Scientist: A tryptophan sits on a strand of our target, a Mycobacterium DUF4178 domain-containing protein, facing the helix of a 78-residue minibinder.

The target is MRGSVTFREGPFVWWEHLLEGGDQPIWFSVEEDDGRLELAMWITRKDVPLRPGDPYVVDGAMFHETERGRASYTTEGTTGLPAGGEMEFVDCTNEDETVLLSFERWAPDMPWEVSTGKAVSPGELTVYAAPPPSPA

The starting binder is LEIRARDAGFYLEQDDDEITLTFLVEASGVSTEDAPAIARSIAELMFGPDDVDMEVYEEEDEDDGNTYVTVTVRRRRQ

Backbone model:
């Protein structure tokens, strides 16, 4: 793991972890909503030159905003981000809510960063391959 | 194709006092160094900042050649 970000918005706290990934770095988000754990994996889209307010078309899909806001954050490890501050975010999803799109601006003088992602359901078994036997 | 269009070799098991996460390293990129920080953030969200016990286990499956990392986060009993 290359680094982590802790976010705070009022009483809410959540994390994003920057992982090495298989082919490219990935962000792994960890948050809670209404008593439920919500996990997602993200990749940064430097190939997508969109900003909040543009028509949101990515990979041939149309997205709409679901939430936007501001959060304070702190970082650990090597993230390439400021050590801490206030960031802005705009979260979006496609029509059938199978893909996520997010805009994040980590300081007022930094450009918007675009990411695409997919939720991982912690209440359901999500397996790419069979898990190993439990140790013990 | 996008990596994010697929599941990342992730297995989650959860009960009231225990969360177990298993990652397929080759798909997720999660290593033994990564798993504790991820599991601790989850434990803090779900159990609060109270004491937890954590175990980390790594195993290479000789049959498929994949590497798996398993983290168990358990609420410490009073």
């Amino acid at each position: 793991m290359r680094g982590s970000v802790t976010f705070r918005e009022g009483p809410f706290v959540w994390w994003e972890h920057l992982l090495e990934g298989g082919d490219q770095p990935i962000w792994f988000s960890v948050e809670e909503d209404d008593g439920r754990l919500e996990l997602a994996m993200w990749i940064t889209r430097k190939d997508v030159p969109l900003r909040p307010g543009d028509p949101y078309v990515v990979d041939g899909a149309m997205f709409h905003e679901t939430e936007r806001g501001r959060a304070s954050y702190t970082t650990e490890g090597t993230t390439g981000l400021p050590a801490g501050g206030e960031m802005e975010f705009v979260d979006c999803t496609n029509e059938d809510e199978t893909v996520l799109l997010s805009f994040e601006r980590w300081a007022p003088d930094m450009p918007w960063e675009v990411s695409t992602g997919k939720a991982v359901s912690p209440g359901e078994l999500t397996v790419y391959a069979a898990p190993p036997p439990s140790p013990a | 194709l996008e990596i994010r269009a697929r599941d990342a070799g992730f297995y989650l098991e959860q009960d009231d006092d225990e969360i177990t996460l298993t990652f397929l390293v080759e798909a997720s990129g999660v290593s033994t160094e990564d798993a504790p920080a991820i599991a601790r953030s989850i434990a803090e969200l779900m159990f609060g900042p109270d004491d937890v016990d954590m175990e980390v286990y790594e195993e290479e499956d000789e049959d498929d050649g994949n590497t798996y990392v398993t983290v168990t986060v358990r609420r410490r009993r009073q």

Colleague: That is the target's W15. All the structures and binding effects we discuss are computed predictions, and none is measured.

Scientist: Take G9A, L24M and E26R. The binder's G9 and L24 graze target Y128, and its E26 grazes target G22.

Colleague: That design ranks lower, with no reliable pose. Such faint contacts don't explain why.

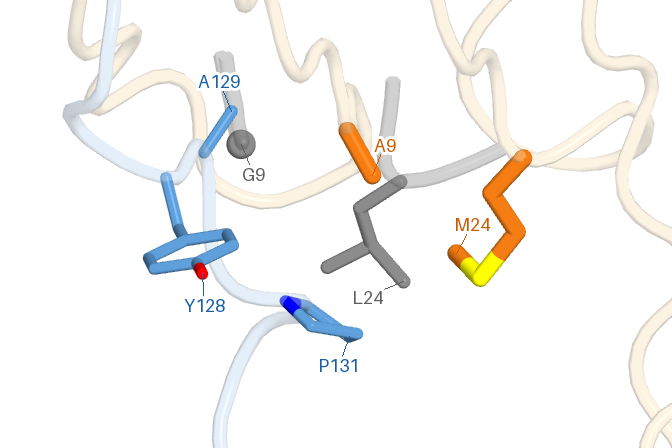
G9A and L24M near target Y128, A129 and P131, with old side chains gray, new ones orange and target residues blue. These views use one predicted model apiece and draw its polar contacts as dashes; a bond that most other predictions lack is treated as absent in the text.

Scientist: And I3R with S41A? I3 has no steady partner, while helix residue S41 packs on target W15 and hydrogen-bonds to target H17.

Colleague: It ranks far lower, its placement uncertain. Alanine lacks the hydroxyl for that bond, a plausible cost, though I3R may contribute.

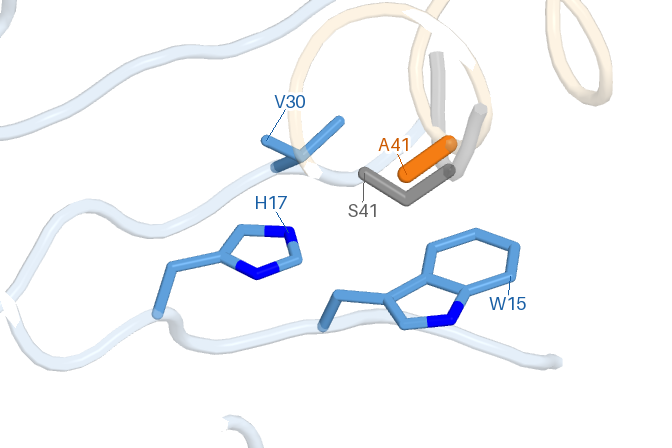
S41A beside target W15, H17 and V30.

Scientist: What about the loop changes L1N and S28F? L1 makes no lasting contact, and S28 brushes target L19, G21, I26 and M41.

Colleague: This ranks higher and becomes the running best. The pose shifts, and the binder's F28 packs on target L19, I26 and M41, with a backbone bond to target E20. N1 stays free, so the likelier cause is the ring covering that hydrophobic patch.

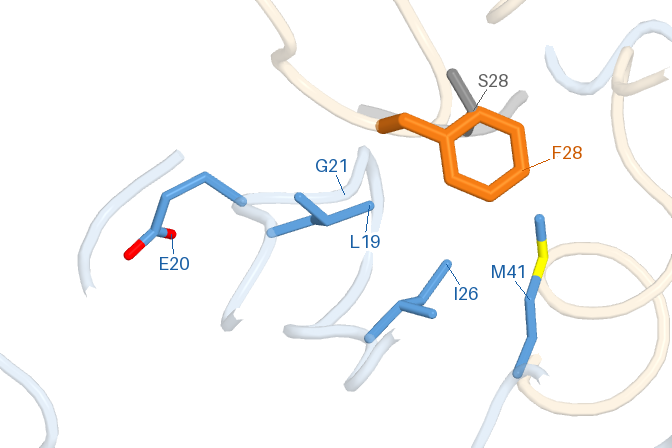
S28F among target L19, E20, G21, I26 and M41.

Scientist: R6T and V69R? Both are strand positions without steady target contact.

Colleague: The design ranks far lower and has no dependable pose. Contacts offer no explanation, though the binder's own sheet might suffer.

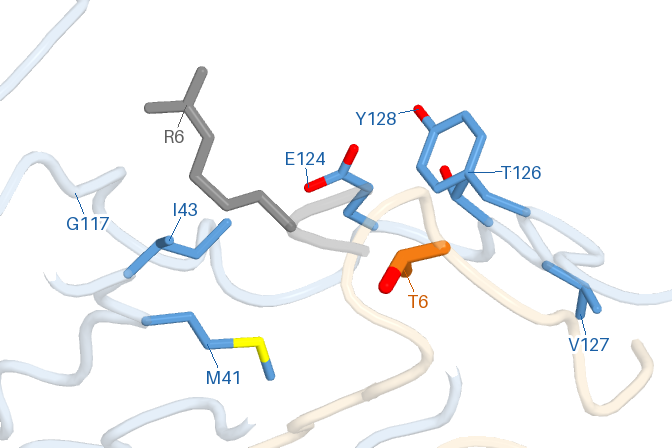
R6T laid onto the earlier pose, near target E124, T126 and Y128.

Scientist: D7S and G29K? D7 has no steady partner here, and G29 makes backbone bonds with target M1 and E20.

Colleague: They rank far lower. The binder shifts, S7 grazes target V120, and K29 rests on target G21 without those bonds. The loop may need glycine's flexibility.

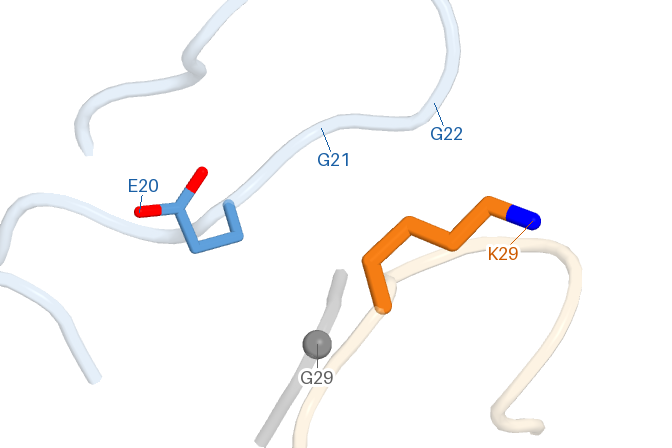
G29K beside target E20, G21 and G22.

Scientist: L21Y and D34K? Strand residue L21 packs on the target's F28, and helix residue D34 hydrogen-bonds to the backbone of target M1.

Colleague: Again the design ranks far lower, with no trustworthy pose. Lysine's side chain cannot accept a hydrogen bond, and tyrosine may crowd the interface.

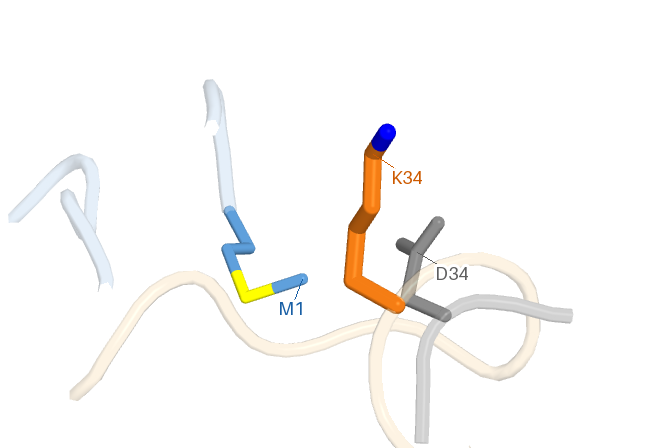
D34K beside target M1.

Scientist: A8Q and L24F? A8 skims target Y128 and A130, and L24 skims target A129.

Colleague: That pair ranks far lower. Neither finds a steady partner, and the shift costs the binder's F10, Y11 and L12 some packing, which may outweigh gains along the helix.

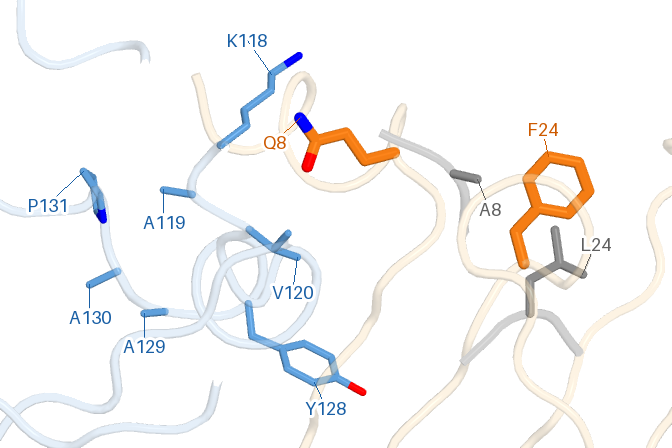
A8Q and L24F near target Y128, A129 and A130.

Scientist: G9L and G65S? G9 now lightly touches target T126, and G65 has no steady contact.

Colleague: The result ranks far lower. L9 reaches target M41, but the binder moves and its L45 loses target E32. Either glycine might be needed for the binder's shape.

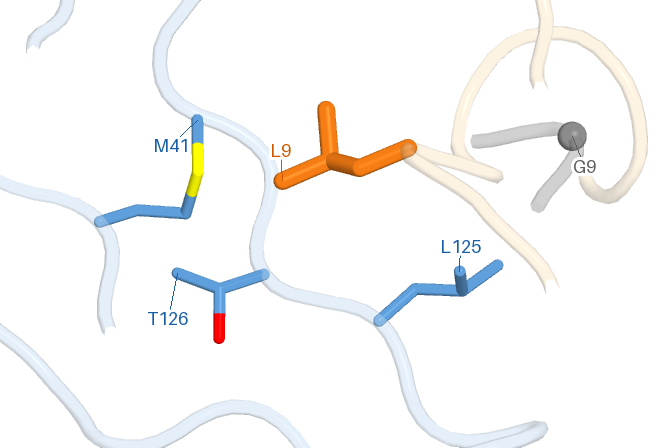
G9L near target M41, L125 and T126, with the old binder laid onto the new pose.

Scientist: F23A and S41L? Strand residue F23 packs on the target's F28, and S41 still meets target W15 and H17.

Colleague: Far lower is where that ranks, and the pose is unresolved. Alanine removes a ring, while leucine, like alanine earlier, lacks serine's hydroxyl. Both could hurt.

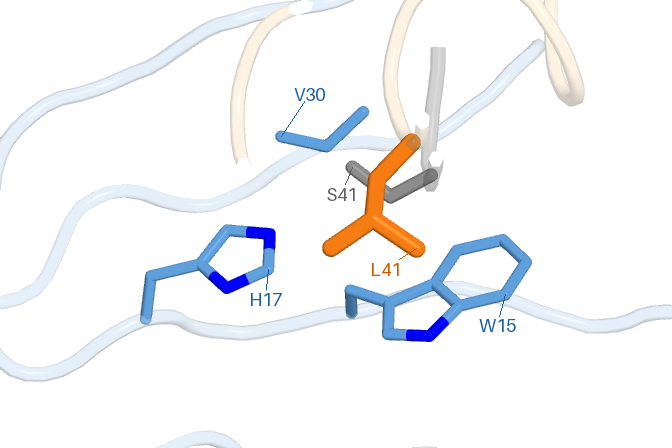
S41L laid onto the earlier pose, beside target W15, H17 and V30.

Scientist: A8L with G9A? Those loop residues only graze target Y128, A130 and T126.

Colleague: It ranks lower. Neither new residue holds a contact, and the binder's G29 loses its bond to target M1 as the pose moves. Every design replacing G9 has fallen, suggesting the turn prefers glycine, though it never changes alone.

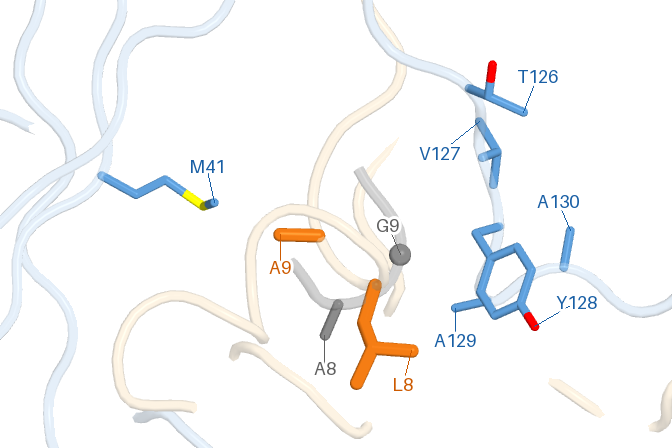
A8L and G9A near target T126, Y128 and A130.

Scientist: E2V and A5Y? Neither old residue, in the opening loop and first strand, steadily touches the target.

Colleague: This design ranks higher, so both changes join the running best. V2 only brushes target Y128, but Y5 packs on target V120 and S121. That added surface probably offsets packing that the binder's Y11 and L12 lose in the shifted pose.

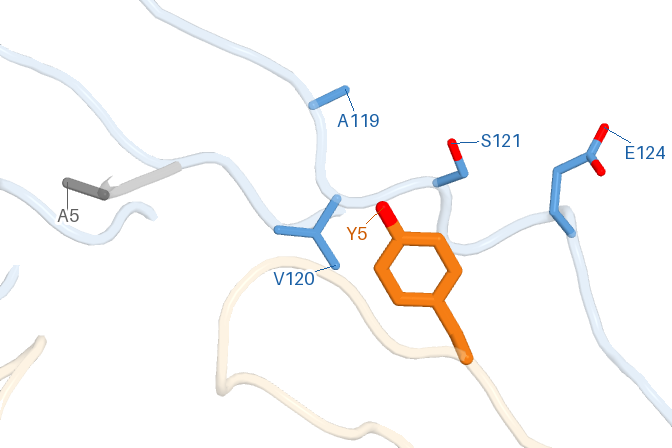
A5Y near target A119, V120 and S121, with the old binder laid onto the new pose.

Scientist: I3Y, I19W and E44V? I3 grazes target L125 and Y128, I19 grazes target L37, and E44 packs on target W15.

Colleague: Together they rank far lower. Y3 packs on target V127 and Y128, V44 keeps target W15, and W19 finds no partner. The bulk may displace the binder, since its F10 loses target M41 and its F28 loses target I26.

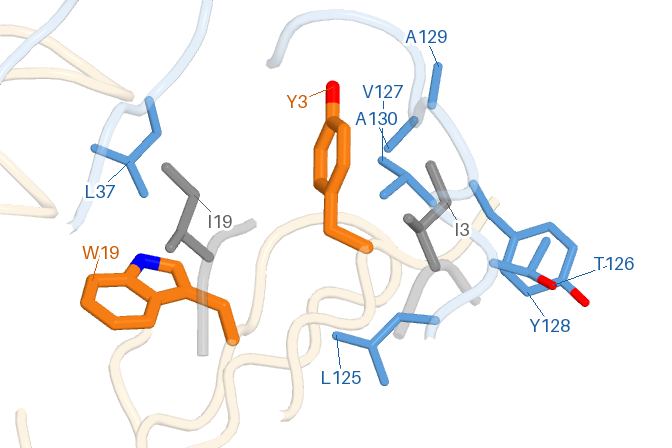
I3Y and I19W with target L37, V127 and Y128.

Scientist: L21D and G29I? L21 now just touches target L39, and G29 bonds to target M1's backbone.

Colleague: The design ranks far lower, without a convincing pose. Aspartate brings charge to a greasy surface, and isoleucine, like lysine, may restrict the loop.

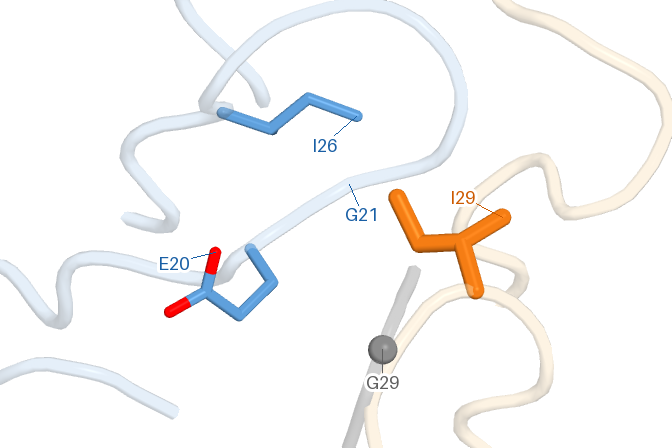
G29I laid onto the earlier pose, near target E20, G21 and I26.

Scientist: V2D and F28N? V2 brushes target Y128, and the binder's F28 covers target L19, I26 and M41.

Colleague: This ranks far lower. D2 sits free and N28 merely skims the patch, probably too small and polar for it. The shift also pulls Y5 off the target and breaks a salt bridge that the running best has between binder D7 and target K118.

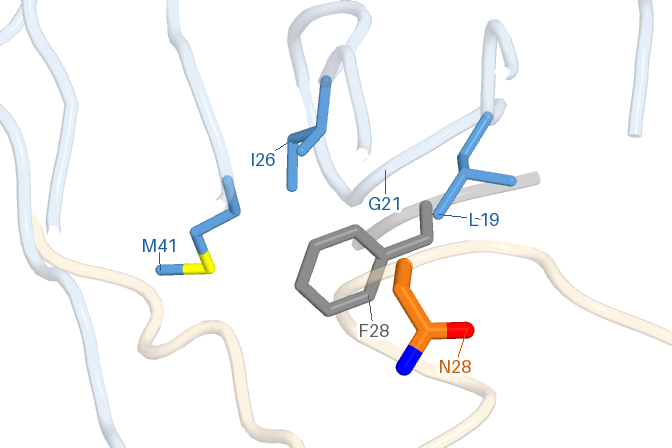
F28N among target L19, G21, I26 and M41.

Scientist: F28M with I38N? The same ring is replaced, and helix residue I38 packs on the target's M1, H17 and F28.

Colleague: They rank far lower, and no pose is secure. Methionine may not match the ring's shape, and asparagine puts a polar group into nonpolar packing.

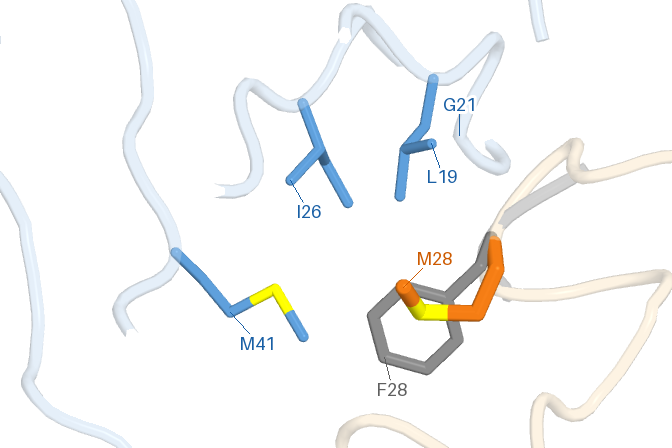
F28M laid onto the earlier pose, among target L19, I26 and M41.

Scientist: F10Y, F28L and L45Q? Besides that ring's patch, this involves F10 on the target's F28, M41 and V120, and L45 on its W15, V30, E31 and E32.

Colleague: That combination ranks far lower, with its placement in doubt. Two positions gain polar groups and the other shrinks, so any could be responsible.

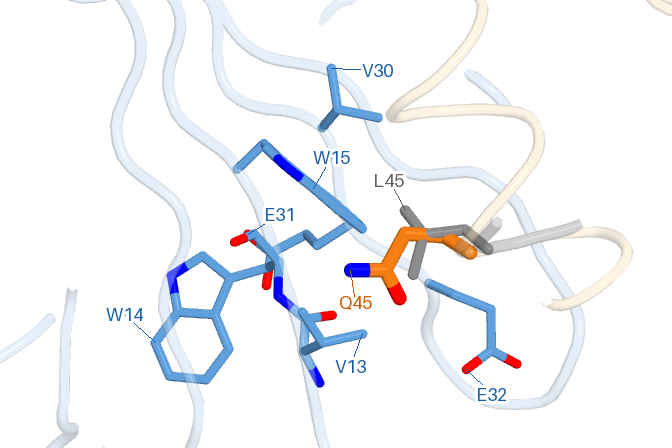
L45Q laid onto the earlier pose, near target W15, V30, E31 and E32.

Scientist: Y5Q, F10R and F23M? Y5 lies on target V120 and S121, while F10 and F23 share the target's F28 and M41.

Colleague: It ranks lower. The binder shifts, Q5 and R10 hold no contacts, and M23 only grazes the target's F28. Lost aromatic packing is the likely cost.

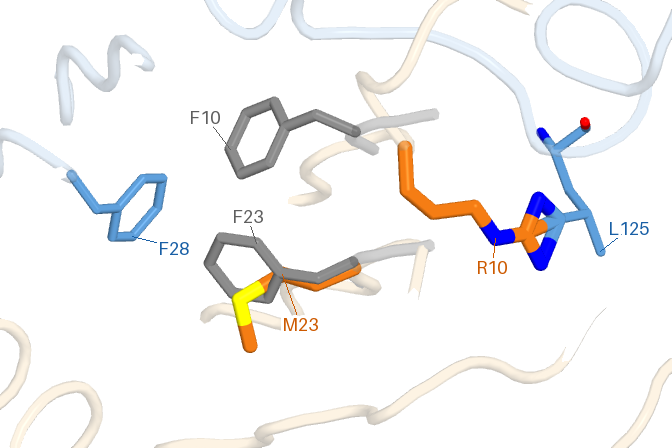
F10R and F23M near target F28 and L125, with the old binder laid onto the new pose.

Scientist: A27L, E33D and E60V? Loop residue A27 makes a backbone bond with target G22, and the others have no steady partners.

Colleague: The design ranks higher and becomes the running best. L27 keeps that bond, D33 and V60 stay free, and the binder's L12 regains target L39. The contacts don't clearly explain the gain.

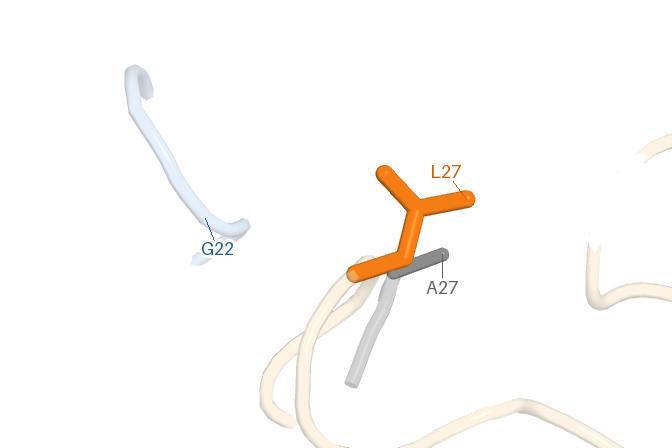
A27L beside target G22.

Scientist: R6T, E44R and V69R? Only E44 has a steady contact, on target W15.

Colleague: That ranks far lower. R44 keeps target W15 but nears target R8, inviting repulsion. T6 grazes target S121 and Y128, R69 stays free, and the pose shifts. R6T with V69R also fell earlier, so repulsion need not be the cause.

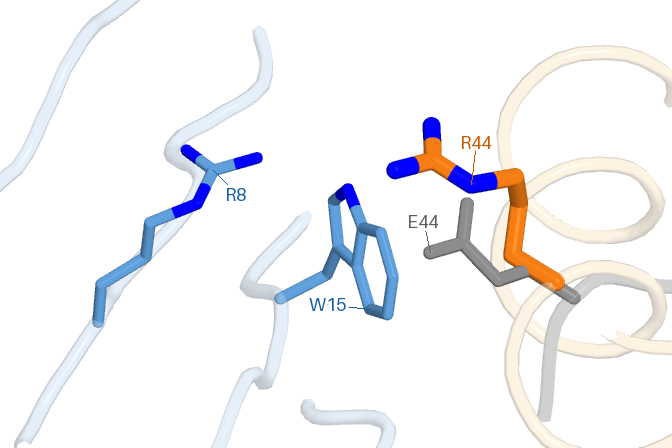
E44R beside target R8 and W15.

Scientist: Which design is best overall?

Colleague: The one carrying L1N, E2V, A5Y, A27L, S28F, E33D and E60V. It ranks far higher than the start, with a confidently predicted interface.

Its sequence is NVIRYRDAGFYLEQDDDEITLTFLVELFGVSTDDAPAIARSIAELMFGPDDVDMEVYEEVDEDDGNTYVTVTVRRRRQ

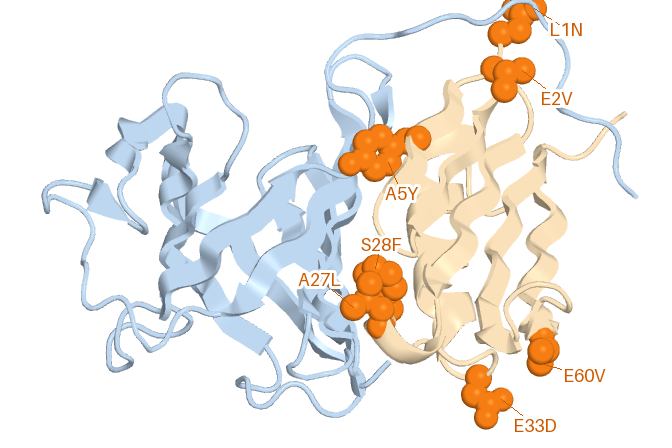
The final complex, target pale blue and binder pale orange, with side chains that differ from the start as orange spheres.

Scientist: So what does this target want?

Colleague: The predictions favor hydrophobic cover for its sheet. That means phenylalanine at binder position 28 over target L19, I26 and M41, and tyrosine at 5 against target V120 and S121. The binder's F10, L21, F23 and I38 surround the target's F28, and its L45 meets target W15 and V30.

Polar contacts complete the modelled fit: binder S41 with target H17, D7 with target K118, and D34 and the backbone of G29 with target M1. The predictions argue against replacing the glycines at binder 9 and 29, shrinking those rings, making the packing residues polar, or placing positive charge near target R8. Since the changes come in groups, each single preference remains an inference.